# Notes on a three-helix minibinder against a Ponticaulis phosphotransferase

## The surface being covered

The target is a phosphotransferase from Ponticaulis sp., possibly one domain of it. The binder covers a groove with two unlike sides. On one, I41, L42, I45, L46 and F49 form a greasy strip, with E35, R38 and E47 close by. On the other, N128, F129, R131, T132, D135, M136, K139 and R142 mix charge with patches of hydrophobic surface. Loop residues L10, P11, V83 and L85 lie between them.

The effects described here are what a structure prediction model expects; nothing was measured, and real binding may differ.

Target sequence: MPKLILIAGLPGAGKSTLANQLTAQGDRGVFLSLESVREPILHGILEGFTAELNRQLVDQRHAASTQTIQYLAEGRDVVVEDVCLPPGFLAQFEREFRTALSLMVFLNPDEEVLRSRLEARGEAYDVNFLRTLPDMYLKTQRARWEGWQVLDTSEHSPDDTFAEVALKLGWS

The binder is a 70-residue minibinder with three helices. Helix 1 runs along the groove, helix 2 lies over T132, D135 and R142, and helix 3 faces the greasy strip.

Starting binder, the first baseline: MKKRFLIFLQFILELIEEKSDEEIAIRLVKKNTDKKHLKEVLEKALKFFEEQGNPDAVKFIKYLLKYISK

Backbone model:
């Protein structure tokens, strides 16, 4: 039976690494990044905030849901990742897929670990982003993660995180 | 436009839509160093929500703009 897995976390939490590890378990796994779907819509908003672009932000989950349903019907595991900002679109996404969801994981390392991982990678060394990280982190800690597996991955290697998630999925 | 600003922009737009966590939204806005682009987006969003007749969103955006301007 195909699995649907949702992965949430701030930049530096290891979402893409875990998603790639999970989809590599079979020859048919699909990785869907909602951040990538949203990127062109946000670019358009910078040029003009319109009713059409706002509608596209609201509708992006429906497009992702349609793709996910089709992949699951094909017998394929689906891993969806996002920079999750509850409440809202991810909770709505969960509601639409409640019977198909196998696991919802929030990768929640300590703030200092997120900062260190971002600084070590260099790609996230953006003074503006690092200055706002504490407030984004606070928002994620105030959010209600009811139904999610909240994992403190502060002392995990990528293999440690994968092993814990695979166990929860019943993947030997 | 840098990818990290797009992530920041999404955070702000979601907080505006929720009409919640004003304290966090104000701190995010005050710390953002790309204030010119953020101000332009918020002014366009303000005009949009004024046209829709959404007074709560308008009030929230006006608070954020106050803190960009110092």
């Amino acid at each position: 039976m195909p699995k649907l897995i949702l992965i949430a976390g701030l930049p530096g939490a290891g979402k893409s690494t875990l998603a790639n590890q999970l989809t590599a378990q079979g020859d048919r796994g699909v990785f869907l990044s909602l951040e990538s779907v949203r990127e062109p819509i946000l670019h358009g908003i910078l040029e003009g905030f319109t009713a059409e672009l706002n509608r596209q932000l609201v509708d992006q989950r429906h497009a992702a849901s349609t793709q996910t349903i089709q992949y699951l019907a094909e017998g394929r595991d689906v891993v969806v990742e996002d920079v999750c900002l509850p409440p809202g679109f991810l909770a709505q996404f969960e509601r639409e897929f409640r019977t198909a969801l196998s696991l919802m994981v929030f990768l929640n390392p300590d703030e200092e670990v997120l900062r260190s991982r971002l600084e070590a990678r260099g790609e996230a060394y953006d003074v503006n982003f690092l200055r706002t990280l504490p407030d984004m982190y606070l928002k994620t800690q105030r959010a209600r993660w009811e139904g999610w597996q909240v994992l403190d991955t502060s002392e995990h290697s990528p293999d440690d995180t994968f092993a814990e998630v695979a166990l929860k999925l019943g993947w030997s | 436009m840098k990818k990290r600003f797009l992530i920041f922009l999404q955070f702000i737009l979601e907080l505006i839509e929720e009409k919640s966590d004003e304290e966090i939204a104000i701190r995010l806005v005050k710390k953002n160093t790309d204030k010119k682009h953020l101000k332009e987006v918020l002014e366009k969003a303000l005009k949009f929500f004024e046209e829709q007749g959404n007074p709560d969103a308008v009030k929230f955006i006006k608070y954020l703009l106050k803190y960009i301007s110092k």

## Position 28 and the edge of helix 3

The first variant is L28Q/A45N. In the baseline, the binder's L28, on helix 2, packs against the target's T132, D135 and M136, while A45, on helix 3, packs against F49. L28Q/A45N is predicted to be a loss for binding, and the baseline stays. The model places neither new side chain with confidence. Both changes put a polar amide where a hydrophobic side chain had been, which probably suits M136 and F49 less well, but the pair can't be separated.

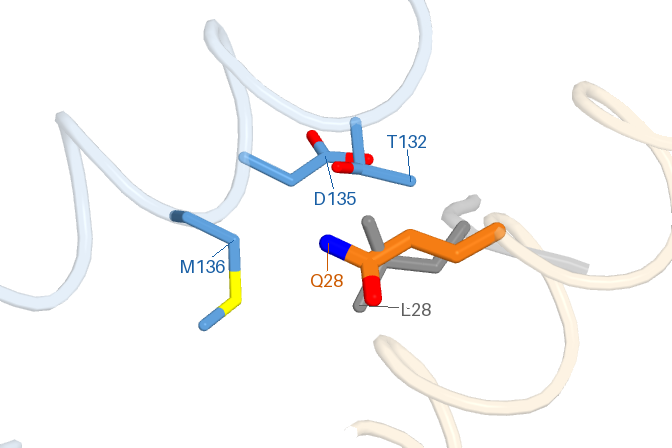
Close-up of L28Q, with the old side chain in gray, the new one in orange and the target's T132, D135 and M136 in blue. Each close-up shows one of several predicted models, with close polar atoms joined by dashes; a bond that most other predictions lack is treated as absent in the text.

L28M/K44N returns to position 28 with a different side chain. K44, on helix 3, hydrogen-bonds to the backbone of the target's E47 and packs on F49. With both changes present, the binder likely binds tighter, by the model's estimate, and this variant becomes the baseline. M28 keeps all three of L28's contacts, as a flexible hydrophobic side chain plausibly could. N44 gives up the bond to E47 and only grazes G48 and F49. Elsewhere, binder I7 gains F129 and T33 gains a hydrogen bond to N128. Neither change can be credited alone.

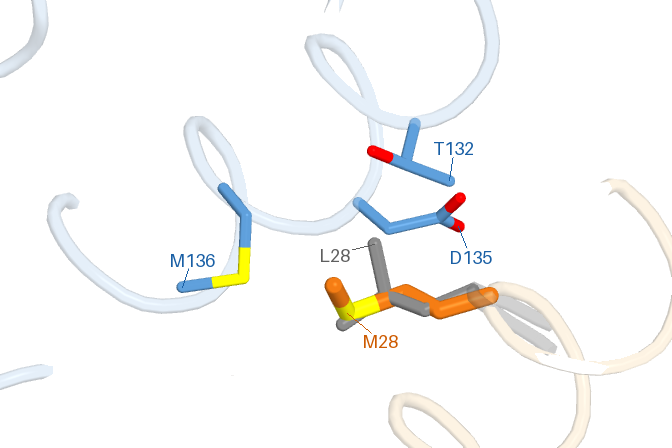
Close-up of L28M, with the target's T132, D135 and M136.

## Helices 1 and 3 over I45 and F49

L13N/A45L works on the greasy strip from two helices. Binder L13, on helix 1, packs on the target's I45 and F49; A45 packs on F49. For this variant, predicted affinity falls far below the baseline, which is kept. Neither replacement settles into a trusted position. Asparagine is polar and a poor match for I45 and F49, while leucine at 45 is bulkier than alanine; either could contribute.

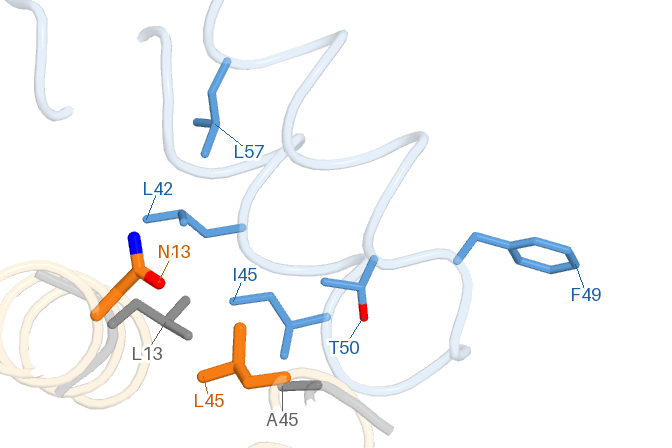
Close-up of L13N and A45L, with the target's L42, I45, F49, T50 and L57.

## The chain start, position 15 and D135

M1S/L15I/R27S changes three separate places. M1 has no steady contact with the target at this stage. L15, on helix 1, packs on K139, and R27, on helix 2, forms a salt bridge with D135. Provided all three changes are present, the binder's hold on the target is predicted to tighten by a large margin, and the variant becomes the baseline.

S1 makes only slight contact with D126, and I15 still packs on K139. S27 exchanges the salt bridge for a hydrogen bond to D135, so a small polar side chain can still partner this acid. Binder R4 now reaches P11, I7 reaches V83 and F11 reaches T140, whereas L9 and V41 lose L46 and A45 loses F49. The contacts don't show which change matters most.

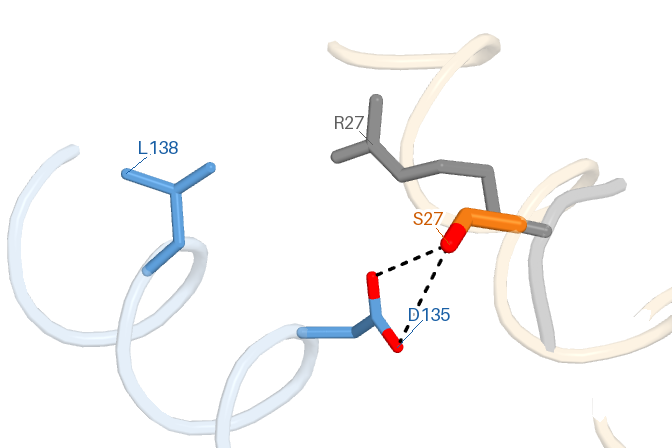
Close-up of R27S, with the target's D135 and L138.

## The N128 loop contact, position 14 and helix 3

T33G/H37L/V41S begins in the loop after helix 2. T33 bonds to the target's N128 through both its backbone and its side chain. On helix 3, H37 lightly touches L46, and V41 lightly touches I45 and L46. The variant is predicted to be strongly destabilizing for binding, so the baseline is unchanged. None of the three new residues is placed reliably. Glycine has no side chain with which to keep T33's second bond to N128, a likely cost, though the other two changes may add to it.

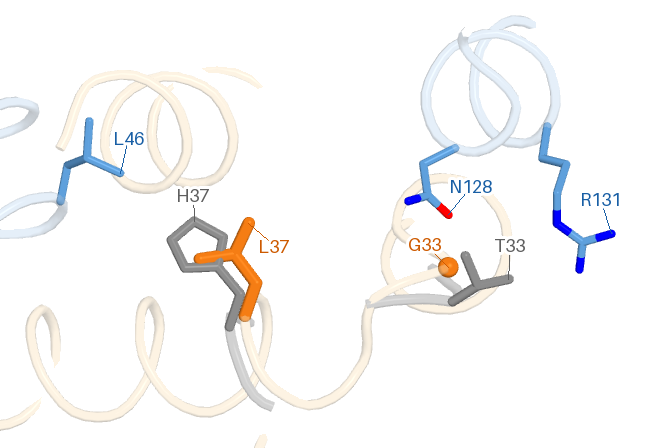
Close-up of T33G and H37L, laid onto the earlier design's pose, with the target's L46, N128 and R131.

E14Y/H37L pairs a helix 1 change with the same leucine at 37. E14 has light contact with the target's L85, G88 and F89; H37 brushes L46. After E14Y/H37L, the binder likely binds much more loosely, according to the model, and the baseline stands. Neither new side chain has a dependable position. Tyrosine replaces a charged side chain with a large aromatic one, which may not fit here, but this variant alone can't assign the loss.

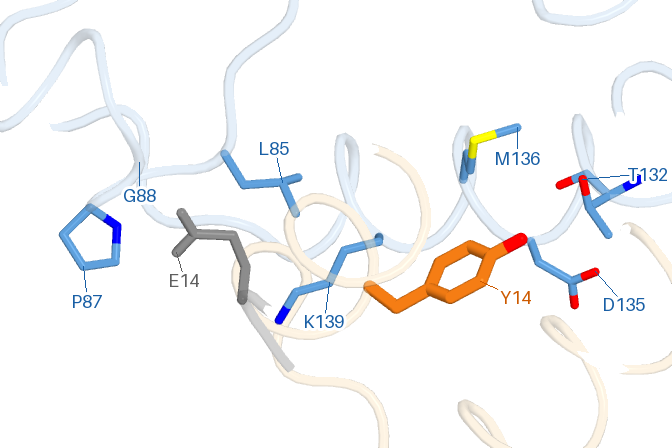
Close-up of E14Y, laid onto the earlier design's pose, with the target's L85, P87, G88, T132, D135, M136 and K139.

E14Y/V41S/F48M keeps the tyrosine and alters helix 3 elsewhere. E14 and V41 have the light contacts already described, and F48 packs on the target's I41. This is predicted to be a severe loss for binding, and the baseline is retained. The model is unsure of all three new side chains. Serine at 41 is also less hydrophobic than valine beside I45 and L46, so the blame remains shared.

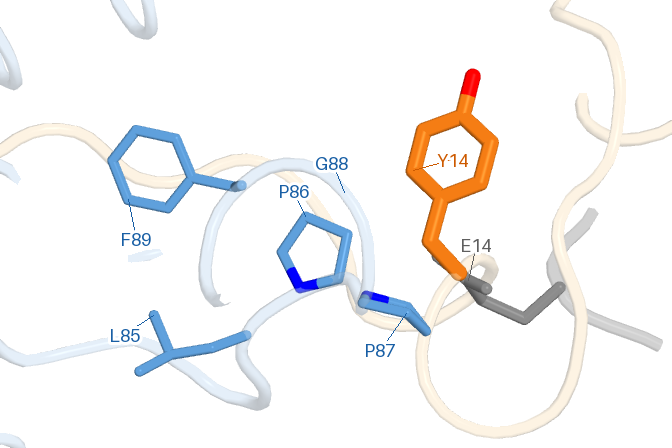
Close-up of E14Y, with the target's L85, P86, P87, G88 and F89.

## Positions 13 and 14 on helix 1

L13I/E14D is a conservative pair. In the current baseline L13 packs on the target's L42, and E14 keeps its light contact with L85, G88 and F89. Predicted affinity nonetheless drops sharply, and the baseline holds. Neither residue gets a confident placement. Isoleucine is still hydrophobic and aspartate still acidic, so polarity and charge don't explain the result. Side-chain shape or length may matter, but the contacts can't confirm it.

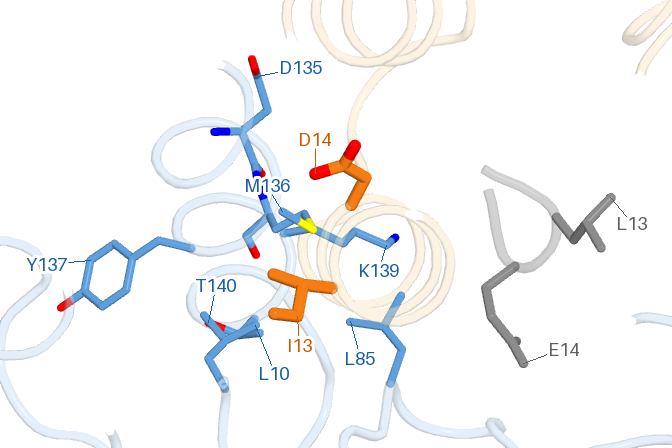
Close-up of L13I and E14D, laid onto the earlier design's pose, with the target's L10, L85, D135, M136, Y137, K139 and T140.

L13Y/E14Y puts two aromatic rings at the same positions, replacing the contacts with L42 and with L85, G88 and F89. With both tyrosines present, the binder's hold is predicted to loosen greatly, and the baseline is not replaced. Here the new side chains do find partners: Y13 packs on R38, I41 and L42, and Y14 on V83, C84 and F89. But the whole binder shifts. R4 loses P11 and F129, and I7 loses V83, while L6 gains E39, I7 gains Y125 and L9 gains L46. Fitting two bulky rings probably costs more than their own contacts return.

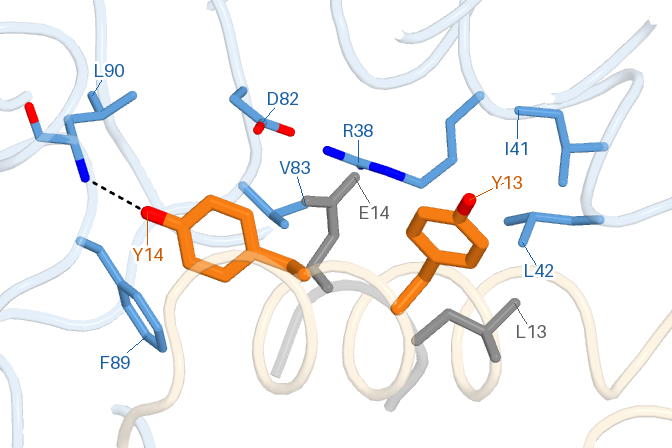
Close-up of L13Y and E14Y, with the old binder laid onto the new pose and the target's R38, I41, L42, D82, V83, F89 and L90.

## Charged and hydrophobic contacts of helices 1 and 2

R4E/D21E/I24V spans helix 1, the loop after it and helix 2. R4 packs on the target's P11, D126 and F129 and forms a salt bridge with E123. D21 bridges to K139 and R142, and I24 packs on D135, L138, K139 and R142. The variant is expected to bind far more weakly than the baseline, which continues. No new side chain is confidently placed. Glutamate at 4 would set a negative charge near E123 and D126, a likely source of repulsion; D21E at least keeps its charge.

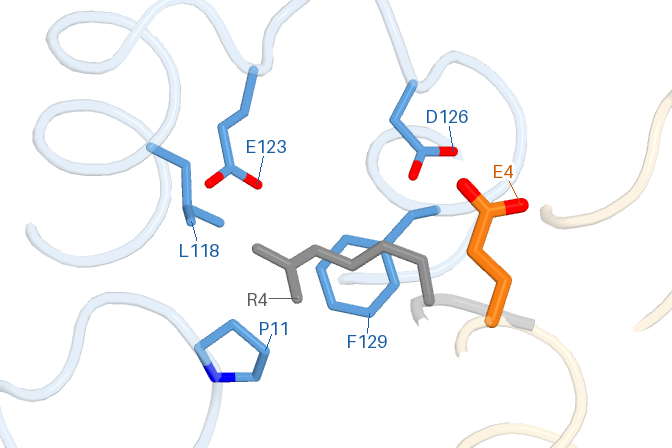
Close-up of R4E, laid onto the earlier design's pose, with the target's P11, L118, E123, D126 and F129.

T33G/E40K tests the loop glycine beside a different partner. T33 holds N128 by its backbone and side chain, while E40, on helix 3, has no steady target contact. The prediction is strongly destabilizing for binding, and the baseline remains. Neither new residue is resolved with confidence. Since E40 had little to lose, the missing threonine side chain is the likelier problem, although the new lysine can't be cleared.

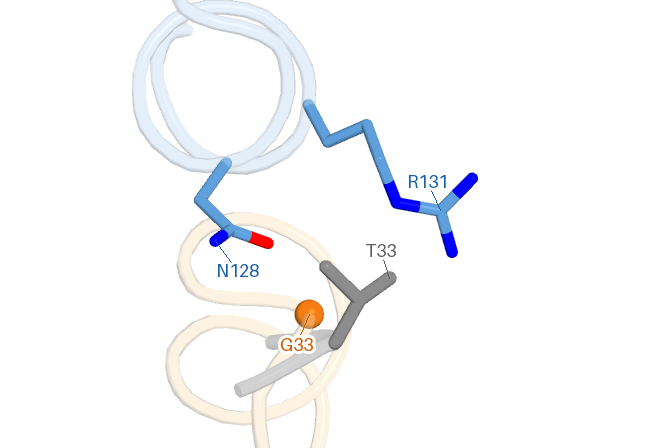
Close-up of T33G, laid onto the earlier design's pose, with the target's N128 and R131.

I7R/F8Y/E23R changes two helix 1 residues and one on helix 2. I7 packs on the target's P11, V83 and F129, F8 packs on T132, and E23 forms a salt bridge with R142. The model expects a heavy loss for binding, and the baseline carries on. All three replacements are left without a reliable pose. Arginine at 7 brings charge into a hydrophobic contact, and arginine at 23 would face R142 with like charge; both are plausible causes.

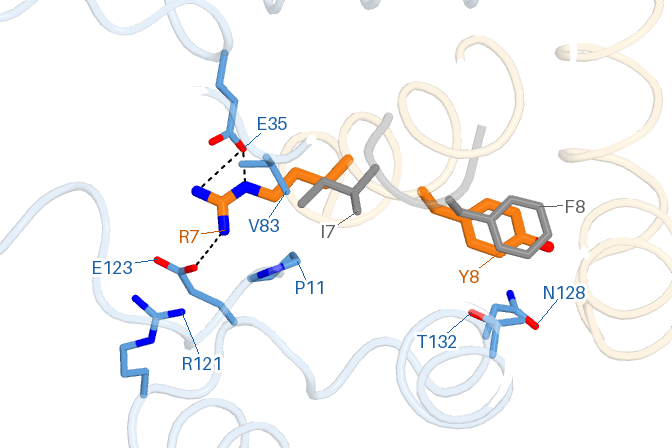
Close-up of I7R and F8Y, with the target's P11, E35, V83, R121, E123, N128 and T132.

## Positions 37 and 48 on helix 3

H37L/F48M stays within helix 3. H37 makes slight contact with the target's L46, and F48 packs on I41. The pair is predicted to be binding-neutral, and the baseline is kept. L37 has no steady contact, while M48 packs on F49, T50 and A51. Binder L6 also gains E39, and L13 and A45 both gain F49. Methionine is hydrophobic like phenylalanine, which may be why the exchange is tolerated.

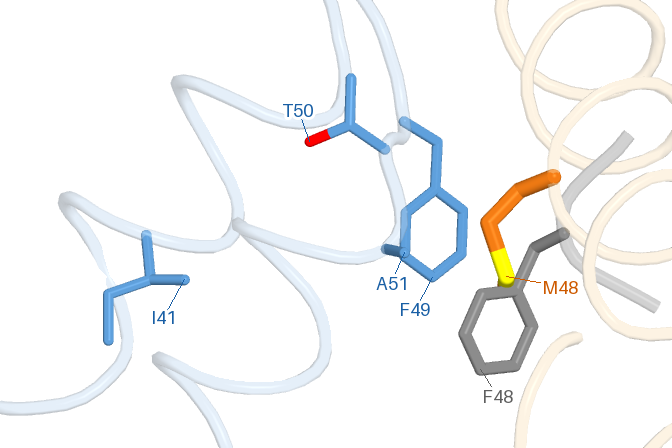
Close-up of F48M, with the target's I41, F49, T50 and A51.

E14Y/F48M joins the methionine to the tyrosine at 14. The old residues are E14, lightly touching L85, G88 and F89, and F48, packed on I41. After this change the binder likely binds much more loosely, in the model's view, and the baseline persists. Neither new side chain is placed with confidence. Because F48M was neutral alongside H37L, suspicion falls mainly on E14Y.

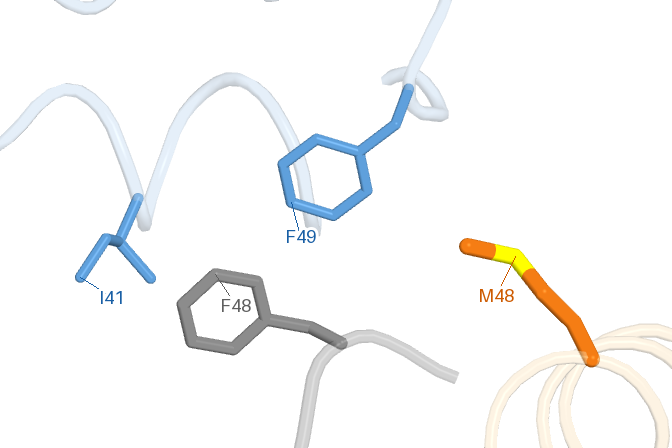
Close-up of F48M, laid onto the earlier design's pose, with the target's I41 and F49.

## Along helix 1, from its start to F11

K3R/R4G alters two neighboring basic residues. K3 packs on the target's E35 and forms a salt bridge with it; R4 has its bridge to E123 and its packing on P11, D126 and F129. Predicted affinity stays level with the baseline, which is retained. R3 moves to Y125, and G4 only skims A124, Y125 and F129. S1 gains a hydrogen bond to the backbone of A124, K2 gains H43 and L6 gains E39, while K31 loses its backbone bond to R131. The new contacts may offset the lost salt bridges.

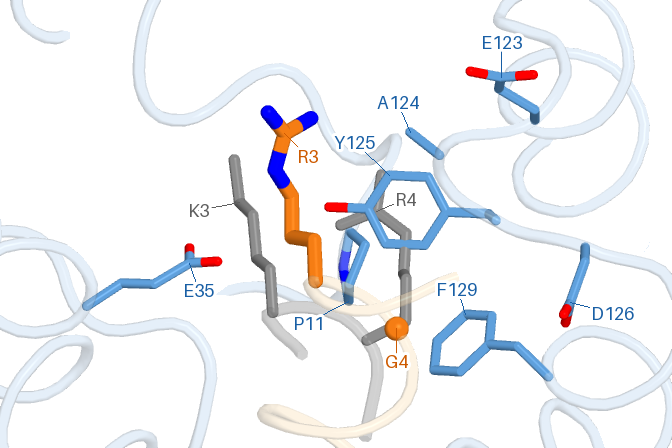
Close-up of K3R and R4G, with the target's P11, E35, E123, A124, Y125, D126 and F129.

L9D/E18Q/K31R touches helix 1 twice and helix 2 once. L9 packs on the target's L42 and I45. E18 forms a salt bridge with K139. K31 bridges to D135, packs on it and T132, and bonds through its backbone to R131. The variant is predicted to be a very large loss for binding, so the baseline stays. None of the new residues is confidently positioned. Aspartate places a charge against L42 and I45, and glutamine lacks the charge that pairs with K139; arginine at least keeps lysine's charge.

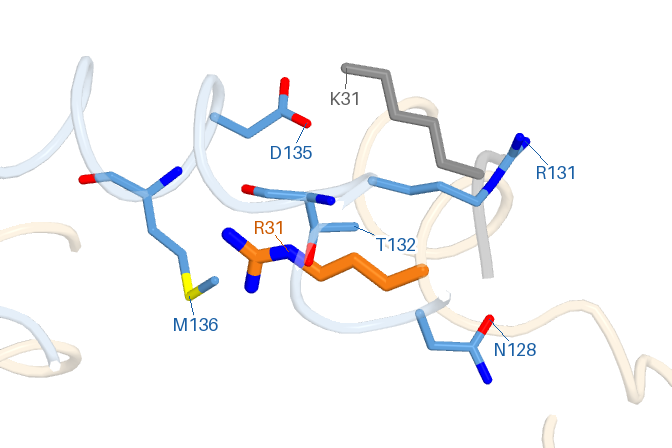
Close-up of K31R, laid onto the earlier design's pose, with the target's N128, R131, T132, D135 and M136.

S1R/F11V pairs the first residue with the middle of helix 1. S1 lightly touches D126, and F11 packs on the target's L10, V83, L85, M136, K139 and T140. With both changes, the hold on the target is predicted to loosen severely, and the baseline is unchanged. R1 touches A124 and D126 only lightly. V11 keeps just M136, and I24 loses R142, though L6 gains E39. Valine is much smaller than phenylalanine, so the lost packing at 11 is the likely main cause.

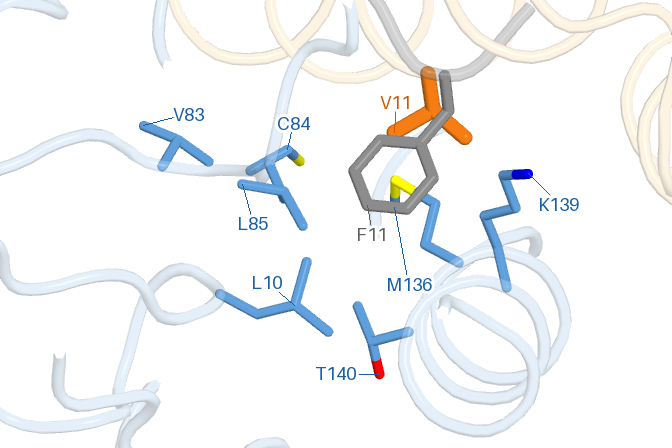
Close-up of F11V, with the target's L10, V83, C84, L85, M136, K139 and T140.

## The final design

The best design is the baseline set by M1S/L15I/R27S, which also carries L28M/K44N. It is predicted to bind far better than the starting binder, and its modelled interface is confident.

Final binder: SKKRFLIFLQFILEIIEEKSDEEIAISMVKKNTDKKHLKEVLENALKFFEEQGNPDAVKFIKYLLKYISK

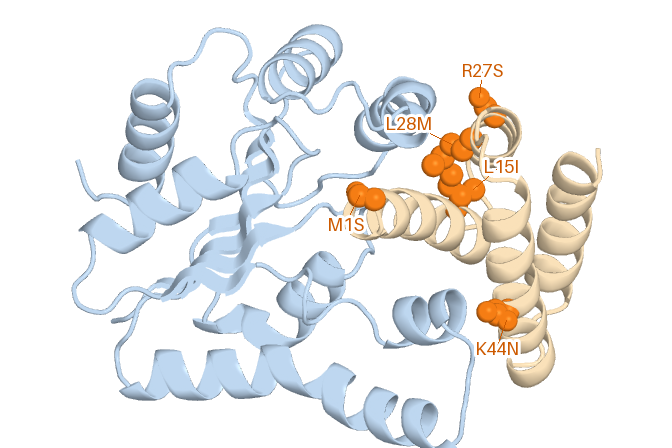
The whole final complex, with the target in pale blue, the binder in pale orange and the side chains that differ from the start as orange spheres.

## What this target wants from a binder

The predictions favor a hydrophobic face on helix 1. I7 sits against P11, V83 and F129, L9 against L42 and I45, and F11 against L10, V83, L85 and M136. Position 11 appears to want phenylalanine's bulk, and charge at 7 or 9 is best avoided. Leucine is the safest choice at 13: asparagine, isoleucine and tyrosine all appear in losing variants, though never alone.

Position 14 favors glutamate. Every variant with tyrosine there loses heavily, as does the one with aspartate, even though E14 itself touches little.

Toward K139 and R142, acids suit positions 18, 21 and 23. K31 pairs well with D135, and serine at 27 can hydrogen-bond to the same acid. Position 28 favors a hydrophobic side chain, with methionine part of a winning pair and glutamine part of a losing one. T33 is worth keeping for its hold on N128.

Some places look more forgiving. Position 48 accepts phenylalanine or methionine, and position 37 histidine or leucine, when those two change together. R4 can become glycine alongside K3R without predicted loss, but an acid at 4, near E123 and D126, is a poor bet.